Target, the hypervirulence associated protein TUDOR domain-containing protein from Burkholderiaceae: MNQRLKPHDPVAWQTPQGETHGQVTRVIKHATTVRGRHVAASPEAPSYEVQSAKSGKHAVHRASALHKRSGR

Starting design, a minibinder of 94 residues: SQAAKVRELRETVARTKTVVGKVERIARRRGDKKLLRTVRNAYAWIRSDEADIARLAAALAKGPSRKLRADLDDLLLPAWPLLDHMEDVLEDVQ

Backbone model:
Amino acid sequence: MNQRLKPHDPVAWQTPQGETHGQVTRVIKHATTVRGRHVAASPEAPSYEVQSAKSGKHAVHRASALHKRSGR
Amino acid sequence: SQAAKVRELRETVARTKTVVGKVERIARRRGDKKLLRTVRNAYAWIRSDEADIARLAAALAKGPSRKLRADLDDLLLPAWPLLDHMEDVLEDVQ
Repeated sequence: MNQRLKPHDPVAWQTPQGETHGQVTRVIKHATTVRGRHVAASPEAPSYEVQSAKSGKHAVHRASALHKRSGR
Repeated sequence: SQAAKVRELRETVARTKTVVGKVERIARRRGDKKLLRTVRNAYAWIRSDEADIARLAAALAKGPSRKLRADLDDLLLPAWPLLDHMEDVLEDVQ
């Protein structure tokens, strides 16, 4: 999985309530803390913060958990 | 350390089971079949994570490695979204 995502890219991912969708809000290229949790990341293997269009809530996912949606 | 990552994974899964159990109790009390389906999906994710954790813990017994650290980090990242999601579900239904 060599997917690279950018802020505002439309994406979908799985939840226990089913597939949800939203957009990328931040690309995380260095290890950091998000909402009290350690997020491993590097320029070669970034993580992504996303915001759900359905709930407005944020989550952090690796590229392999996200599916880029058609913007159109 | 890689041992600390395994402990964090196990702790996160344990917390998730507690939250899902609370959601399950509410769903059963209300006869909420849609919420019970969510609960079943969450337990399936938990079982998958538990299997992966067991496999990675067994690998750690043979010694730490750069690949194992990467595998642990790859599992740690998705464990948080599951817990966070189920906490949100619990908050919404309480």

The site on the target includes a loop carrying T15, P16 and Q17, strands carrying R37, H38, K57, V60 and H61, and the loop residues A40 and R62. Binder helices 2 and 3 both meet target P16, while helix 3 also lies against the strands. The structures and outcomes described here all come from computation, and none is a measurement.

Each mutant makes its swaps in the parent sequence, meaning the best binder design so far.

## Positions 38 and 42

If we swap T to Y at position 38 and A to I at position 42, does predicted binding suffer? Yes, severely, so the parent sequence stays.

In binder helix 2, T38 rests against target P16 and Q17, and the methyl group of binder A42 touches the same proline. The mutant has no reliable placement on the target, so its contacts are unknown. Two larger side chains may crowd the loop, but neither can be blamed alone.

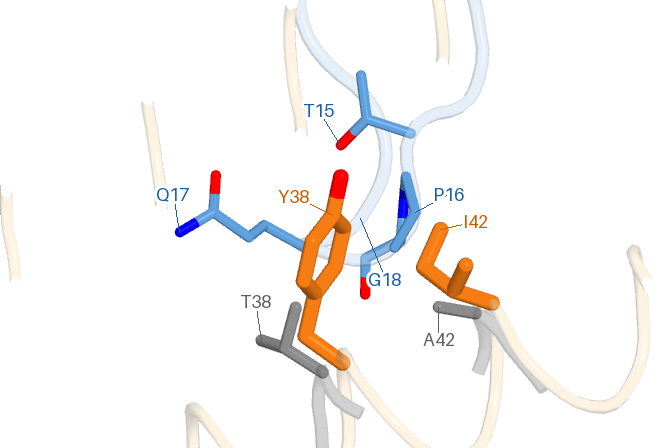
T to Y at position 38 and A to I at position 42 are laid onto the parent's pose near target P16 and Q17, with old side chains gray, new ones orange and target residues blue. Each close-up shows one of several predicted models, with close polar atoms joined by dashes; the text counts only contacts that most of the models share.

## Positions 38, 82 and 83

If we introduce T to F at position 38 and L to I at positions 82 and 83, should we expect a better binder? No, expect a steep decline, and the swaps are dropped.

Binder T38 and L82 both touch target P16, while binder L83 only grazes target R37. How the mutant sits is uncertain. Phenylalanine adds bulk and isoleucine branches closer to the backbone than leucine, either of which could spoil the fit around the proline.

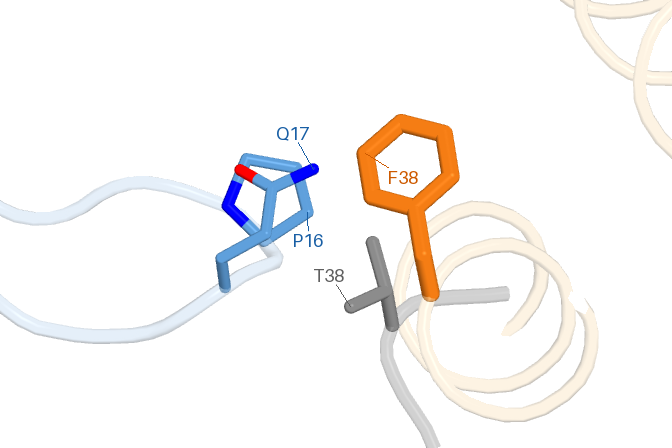
T to F at position 38 is shown beside target P16 and Q17.

## Positions 38 and 42 again

Is T to Y at position 38, together with A to N at position 42, harmful or helpful to the modelled complex? Very harmful, and the parent sequence stands.

The parent's contacts with target P16 and Q17 again give way to an unresolved arrangement. Polar asparagine fares poorly alongside this tyrosine, just as nonpolar isoleucine does. The tyrosine could be responsible, or both replacements for alanine could be too large.

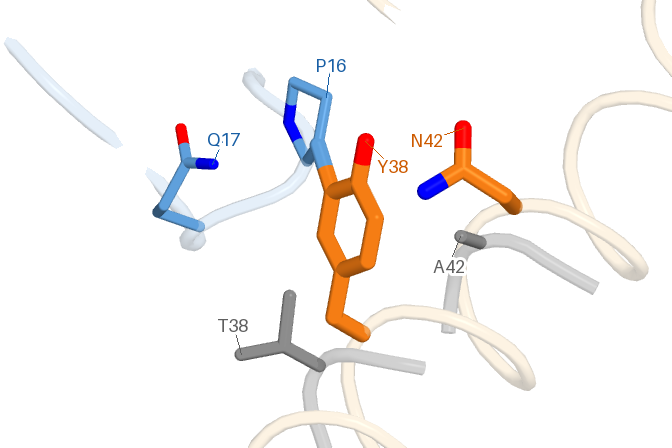
T to Y at position 38 and A to N at position 42 appear with target P16 and Q17.

## Positions 15 and 41

Would predicted binding suffer with R to Q at position 15 and N to Y at position 41? Yes, greatly, so neither swap is kept.

Binder R15 lies near target R37, and removing one of these positive charges ought to ease repulsion. Binder N41, however, touches target P16 and hydrogen bonds to its backbone. A bulky ring at that spot seems the likelier problem, though the mutant yields no dependable structure to check.

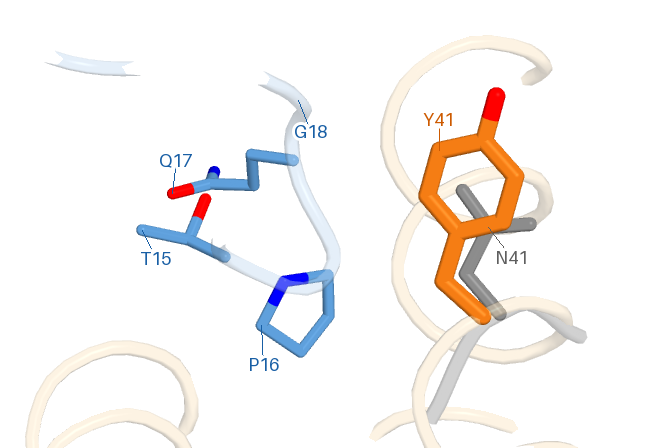
N to Y at position 41 is overlaid on the parent's pose beside target T15, P16, Q17 and G18.

## Positions 42 and 86

Should we expect improvement from A to L at position 42 and M to E at position 86? No, expect a large decline, which leaves the parent sequence in place.

Both original side chains offer nonpolar surface to target P16. The mutant cannot be placed with confidence. Leucine may need more room than is available, and glutamate may be costly to bury against a proline ring that offers its charge no partner.

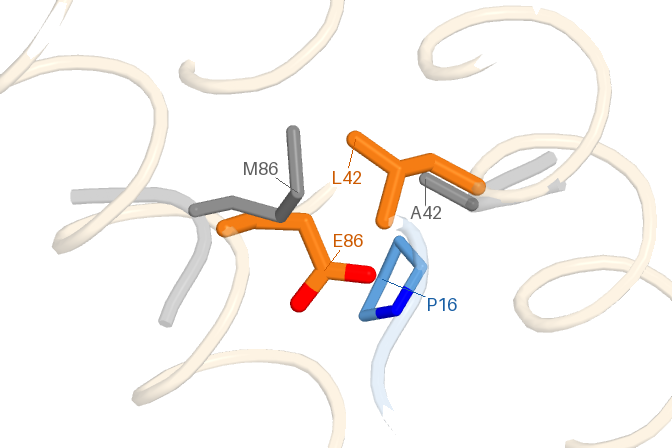
A to L at position 42 and M to E at position 86 are laid onto the parent's pose around target P16.

## Positions 45 and 81

Is W to M at position 45, with P to A at position 81, harmful or helpful to the predicted complex? Very helpful, and this mutant becomes the parent sequence.

Binder W45 spreads across target Q14, T15 and P16, whereas methionine touches only the proline. Binder P81 rests on target H61, whereas alanine just brushes target V60 and H61. Elsewhere, binder T12 gains a hydrogen bond to target R37, and binder W80 gains contact with target V34 and V60.

The swapped residues thus touch less while others touch more. Removing a proline may regularize helix 3, and flexible methionine may let the target loop settle better, but the credit belongs to the pair.

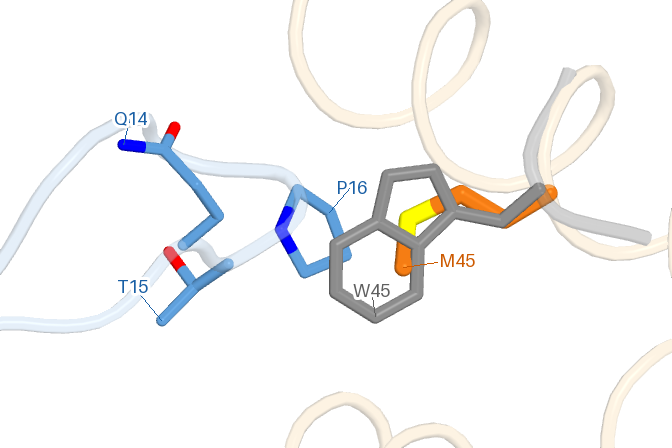
W to M at position 45 is shown with target Q14, T15 and P16.

## Positions 42 and 84

If we swap A to Y at position 42 and D to Q at position 84, does computed binding suffer? Yes, heavily, and both swaps are discarded.

In the parent, binder A42 touches target P16 and binder D84 forms a salt bridge with target R35. No trustworthy arrangement emerges for the mutant. Crowding by tyrosine and loss of the negative charge are both plausible causes.

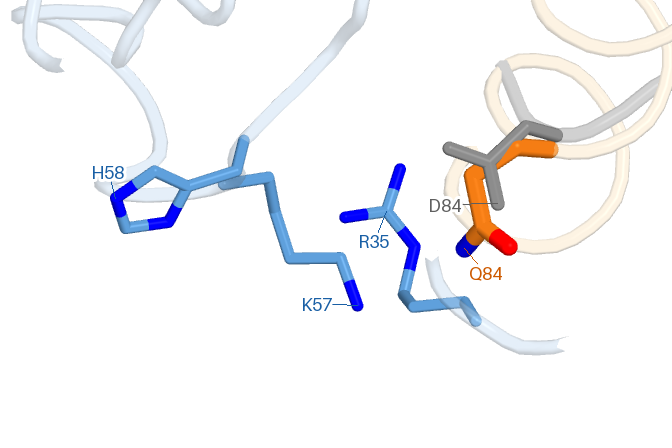
D to Q at position 84 is overlaid on the parent's pose near target R35, K57 and H58.

## Positions 15 and 86

If we introduce R to E at position 15 and M to S at position 86, should we expect a gain? No, expect no meaningful change, so the parent sequence is retained.

Binder R15 has no lasting target contact in this parent, while glutamate makes a salt bridge with target R37. Serine gives up the contact that binder M86 has with target P16. A gain and a loss may cancel, or both may matter little.

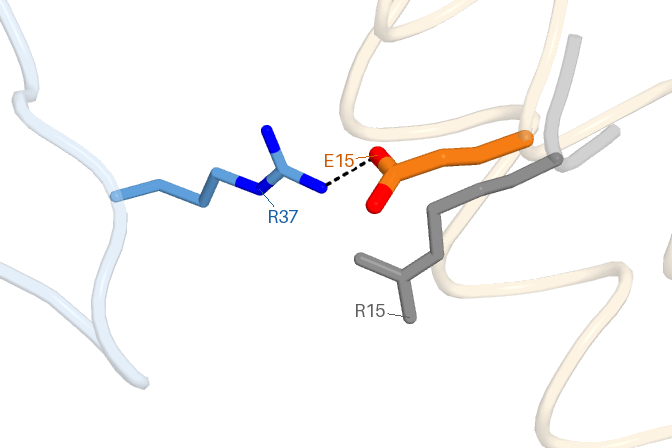
R to E at position 15 appears beside target R37.

## Positions 12, 77 and 88

Are T to R at position 12, L to G at position 77 and D to N at position 88 harmful or helpful to the modelled complex? Very harmful, and none carries forward.

Arginine loses the hydrogen bond from binder T12 to target R37. Binder L77 lies against target V60, H61 and R62, but glycine merely skims target R62, S64 and A65. Asparagine loses the salt bridge from binder D88 to target K57 and only grazes target H58.

The binder also shifts. Its P78 and A81 settle against target A65 and H61, respectively, while its W80 leaves target V34 and its D84 loses target R35. Removing several anchors together probably explains the movement.

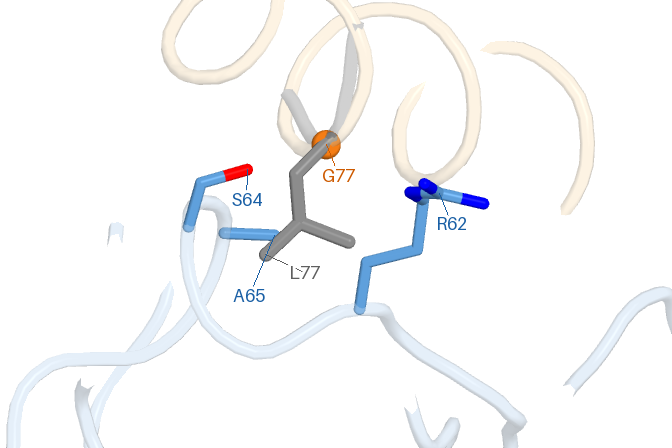
L to G at position 77 is shown near target R62, S64 and A65, with the parent binder laid onto the new pose.

## Positions 73 and 77

Would predicted binding suffer with D to F at position 73 and L to Q at position 77? Yes, it would, so the parent sequence stays.

Phenylalanine touches target A40, as binder D73 does. Glutamine trades the packing of binder L77 against target V60, H61 and R62 for a hydrogen bond to the backbone of target A40. Binder T12 also loses its bond to target R37. The new polar contact may be a poor substitute for leucine's nonpolar coverage.

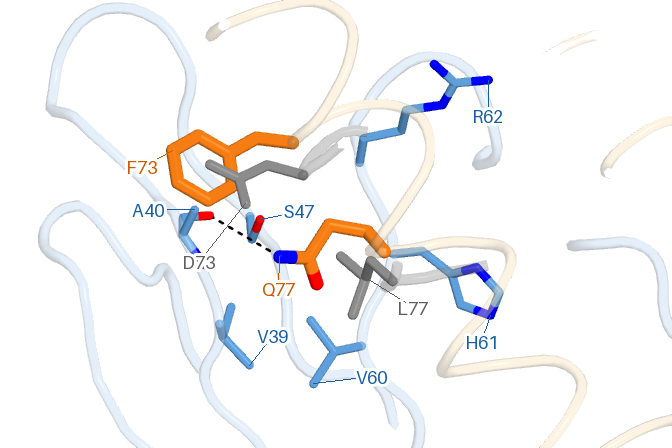
L to Q at position 77 and D to F at position 73 are shown with target A40, V60, H61 and R62.

## Positions 86 and 88

Should we expect a better binder from M to R at position 86 and D to R at position 88? No, expect a much poorer one, and the swaps are dropped.

Binder M86 touches target P16, and binder D88 pairs with target K57. The mutant's placement is unresolved, but it would presumably bring one positive charge against the proline ring and another beside the positive lysine.

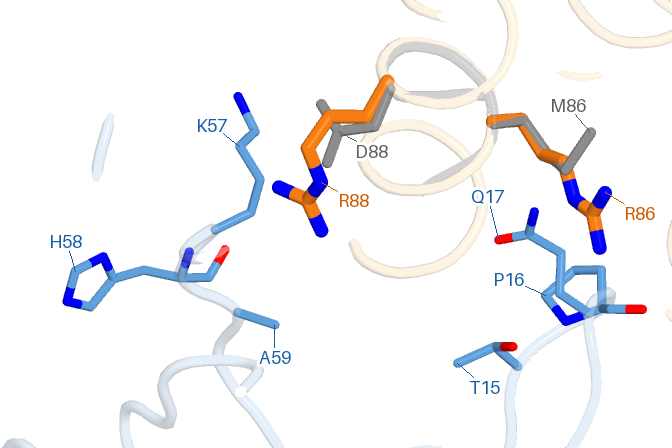
M to R at position 86 and D to R at position 88 are laid onto the parent's pose near target P16 and K57.

## Positions 81 and 85

Is A to H at position 81, with H to T at position 85, harmful or helpful to the predicted complex? Very harmful, so the parent sequence stands.

Histidine at position 81 presses against target A59 and H61, where alanine makes only light contact with the strand. Binder H85 touches target T15 and P16 and hydrogen bonds to target Q17, but threonine keeps only the proline contact. Target R37 gains a salt bridge with binder D84 and loses its bond to binder T12. A looser hold on the loop may be the cost, or position 81 may need to stay small.

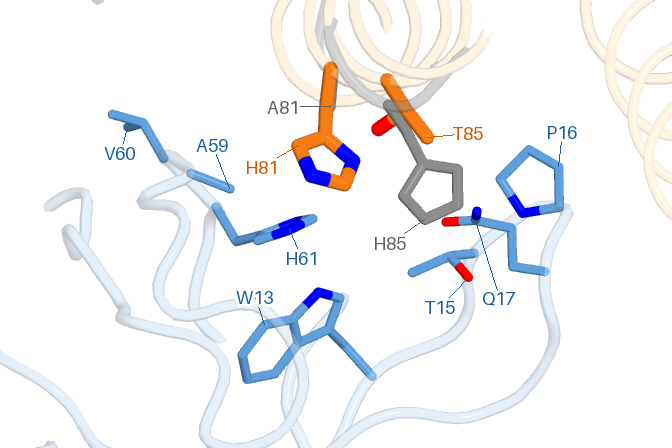
A to H at position 81 and H to T at position 85 appear with target T15, P16, Q17, A59 and H61.

## Positions 8 and 42

If we swap E to Q at position 8 and A to D at position 42, does computed binding suffer? Yes, sharply, and neither swap is kept.

Binder E8 forms a salt bridge with target R37, which neutral glutamine cannot do. Aspartate adds size and charge where binder A42 meets target P16. Either could hurt, and the mutant's structure is too uncertain to separate them.

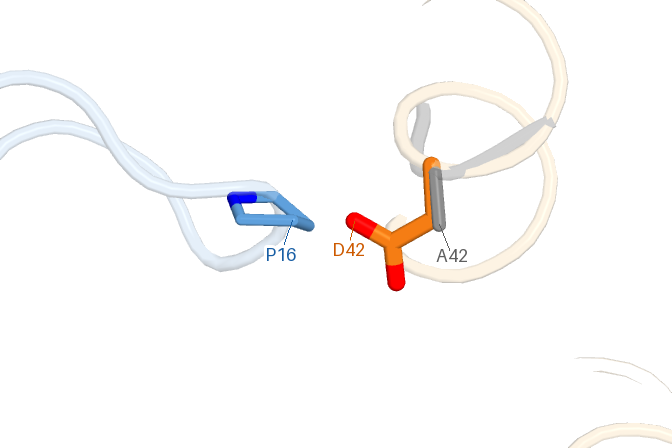
A to D at position 42 is overlaid on the parent's pose beside target P16.

## Positions 52 and 53

If we introduce D to T at position 52 and I to T at position 53, should we expect the binder to improve? Yes, improvement is expected, and this mutant becomes the parent sequence.

Neither of these helix 2 positions has a lasting contact with the target, before or after the swaps. The contacts do not explain the gain.

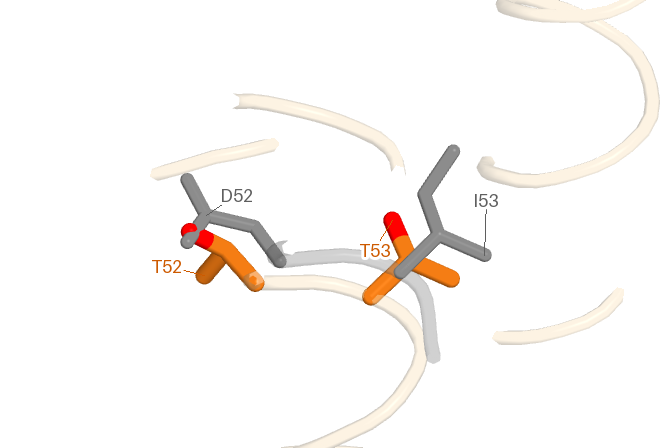
D to T at position 52 and I to T at position 53 are shown, with no target residue near enough to draw.

## Positions 73 and 92

Are D to S at position 73 and D to N at position 92 harmful or helpful to the modelled complex? Harmful, so both aspartates stay.

Binder D73 rests on target A40, which serine hardly reaches. Binder D92 forms a salt bridge with target K57, while asparagine holds no steady contact. Lighter packing could contribute, as could reduced negative charge opposite a site rich in arginine and lysine.

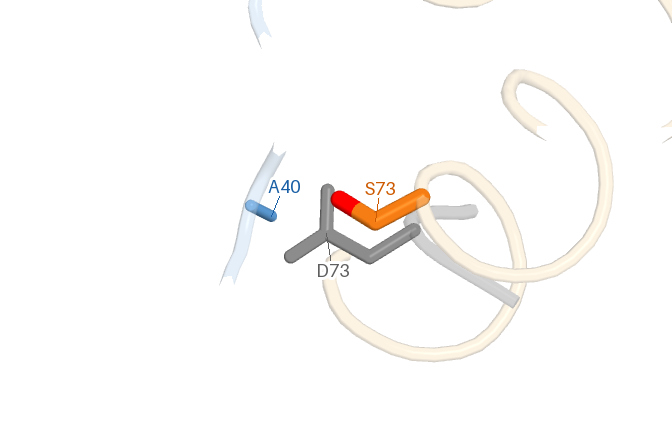
D to S at position 73 is shown beside target A40.

## Positions 41 and 77

Would predicted binding suffer with N to V at position 41 and L to I at position 77? No, it would hold about steady, and the parent sequence is retained.

Valine keeps the contact of binder N41 with target P16 but loses the backbone hydrogen bond. Isoleucine covers target V60, H61 and R62 just as binder L77 does. This suggests that the hydrogen bond is dispensable when packing is preserved.

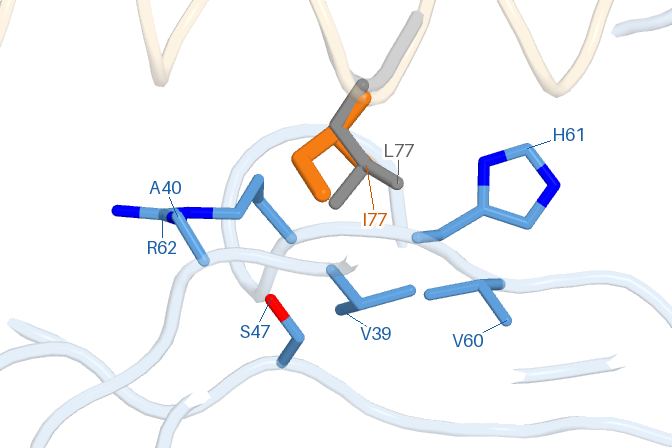
L to I at position 77 appears with target V39, V60, H61 and R62.

## Positions 25, 49 and 83

Should we expect a gain from R to A at position 25, D to H at position 49 and L to N at position 83? Yes, improvement is expected, and all three swaps enter the parent sequence.

Binder positions 25 and 49 have no steady target contact in either form, and position 83 only grazes target R37 in both. Elsewhere, binder L77 gains target V39 and binder D84 gains a salt bridge with target R37, while binder W80 loses target V34, R35 and V60. Helix 3 may be settling more favorably, but no single swap can be credited.

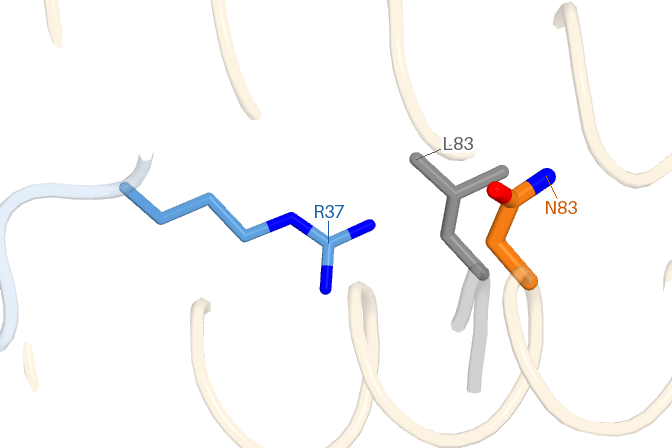
L to N at position 83 is shown beside target R37.

## The resulting design

This last mutant is the best overall, with predicted binding far better than that of the starting design: SQAAKVRELRETVARTKTVVGKVEAIARRRGDKKLLRTVRNAYAMIRSHEATTARLAAALAKGPSRKLRADLDDLLLPAWALNDHMEDVLEDVQ

It carries R to A at position 25, W to M at position 45, D to H at position 49, D to T at position 52, I to T at position 53, P to A at position 81 and L to N at position 83.

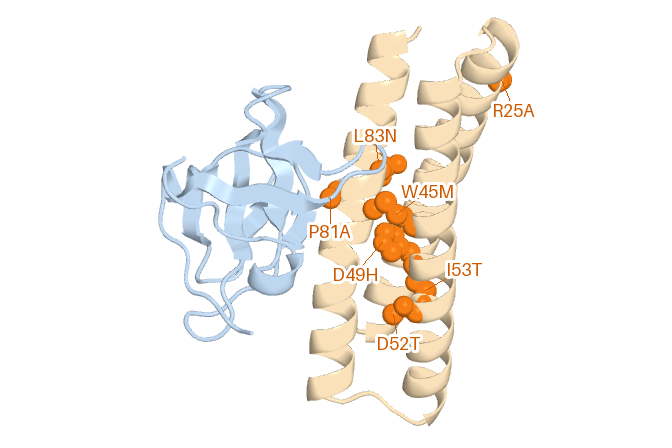
The whole final complex has the target in pale blue, the binder in pale orange and side chains that differ from the start as orange spheres.

## What this target wants

The predictions favor a close fit around target P16, made by binder T38, N41, A42, M45, L82, H85 and M86. Because the swaps come in groups, individual preferences are inferences. Position 38 appears to need a compact side chain and position 42 a very small one, while histidine at 85 supplies a hydrogen bond to target Q17. Valine at 41 and serine at 86 are tolerated in the combinations tried.

Along the target's strands, the predictions favor leucine or isoleucine at binder position 77, with binder W80 lying against target R37 and H38. Alanine at 81 together with methionine at 45 gives the largest predicted gain. Acidic side chains complete the final interface: binder D74, D84 and D88 pair with target R62, R37 and K57, respectively.

The same predictions argue against aromatic rings at binder positions 38 and 41, anything larger than alanine at 42, charge at 86, glycine or glutamine at 77, and removal of the acidic residues of helix 3.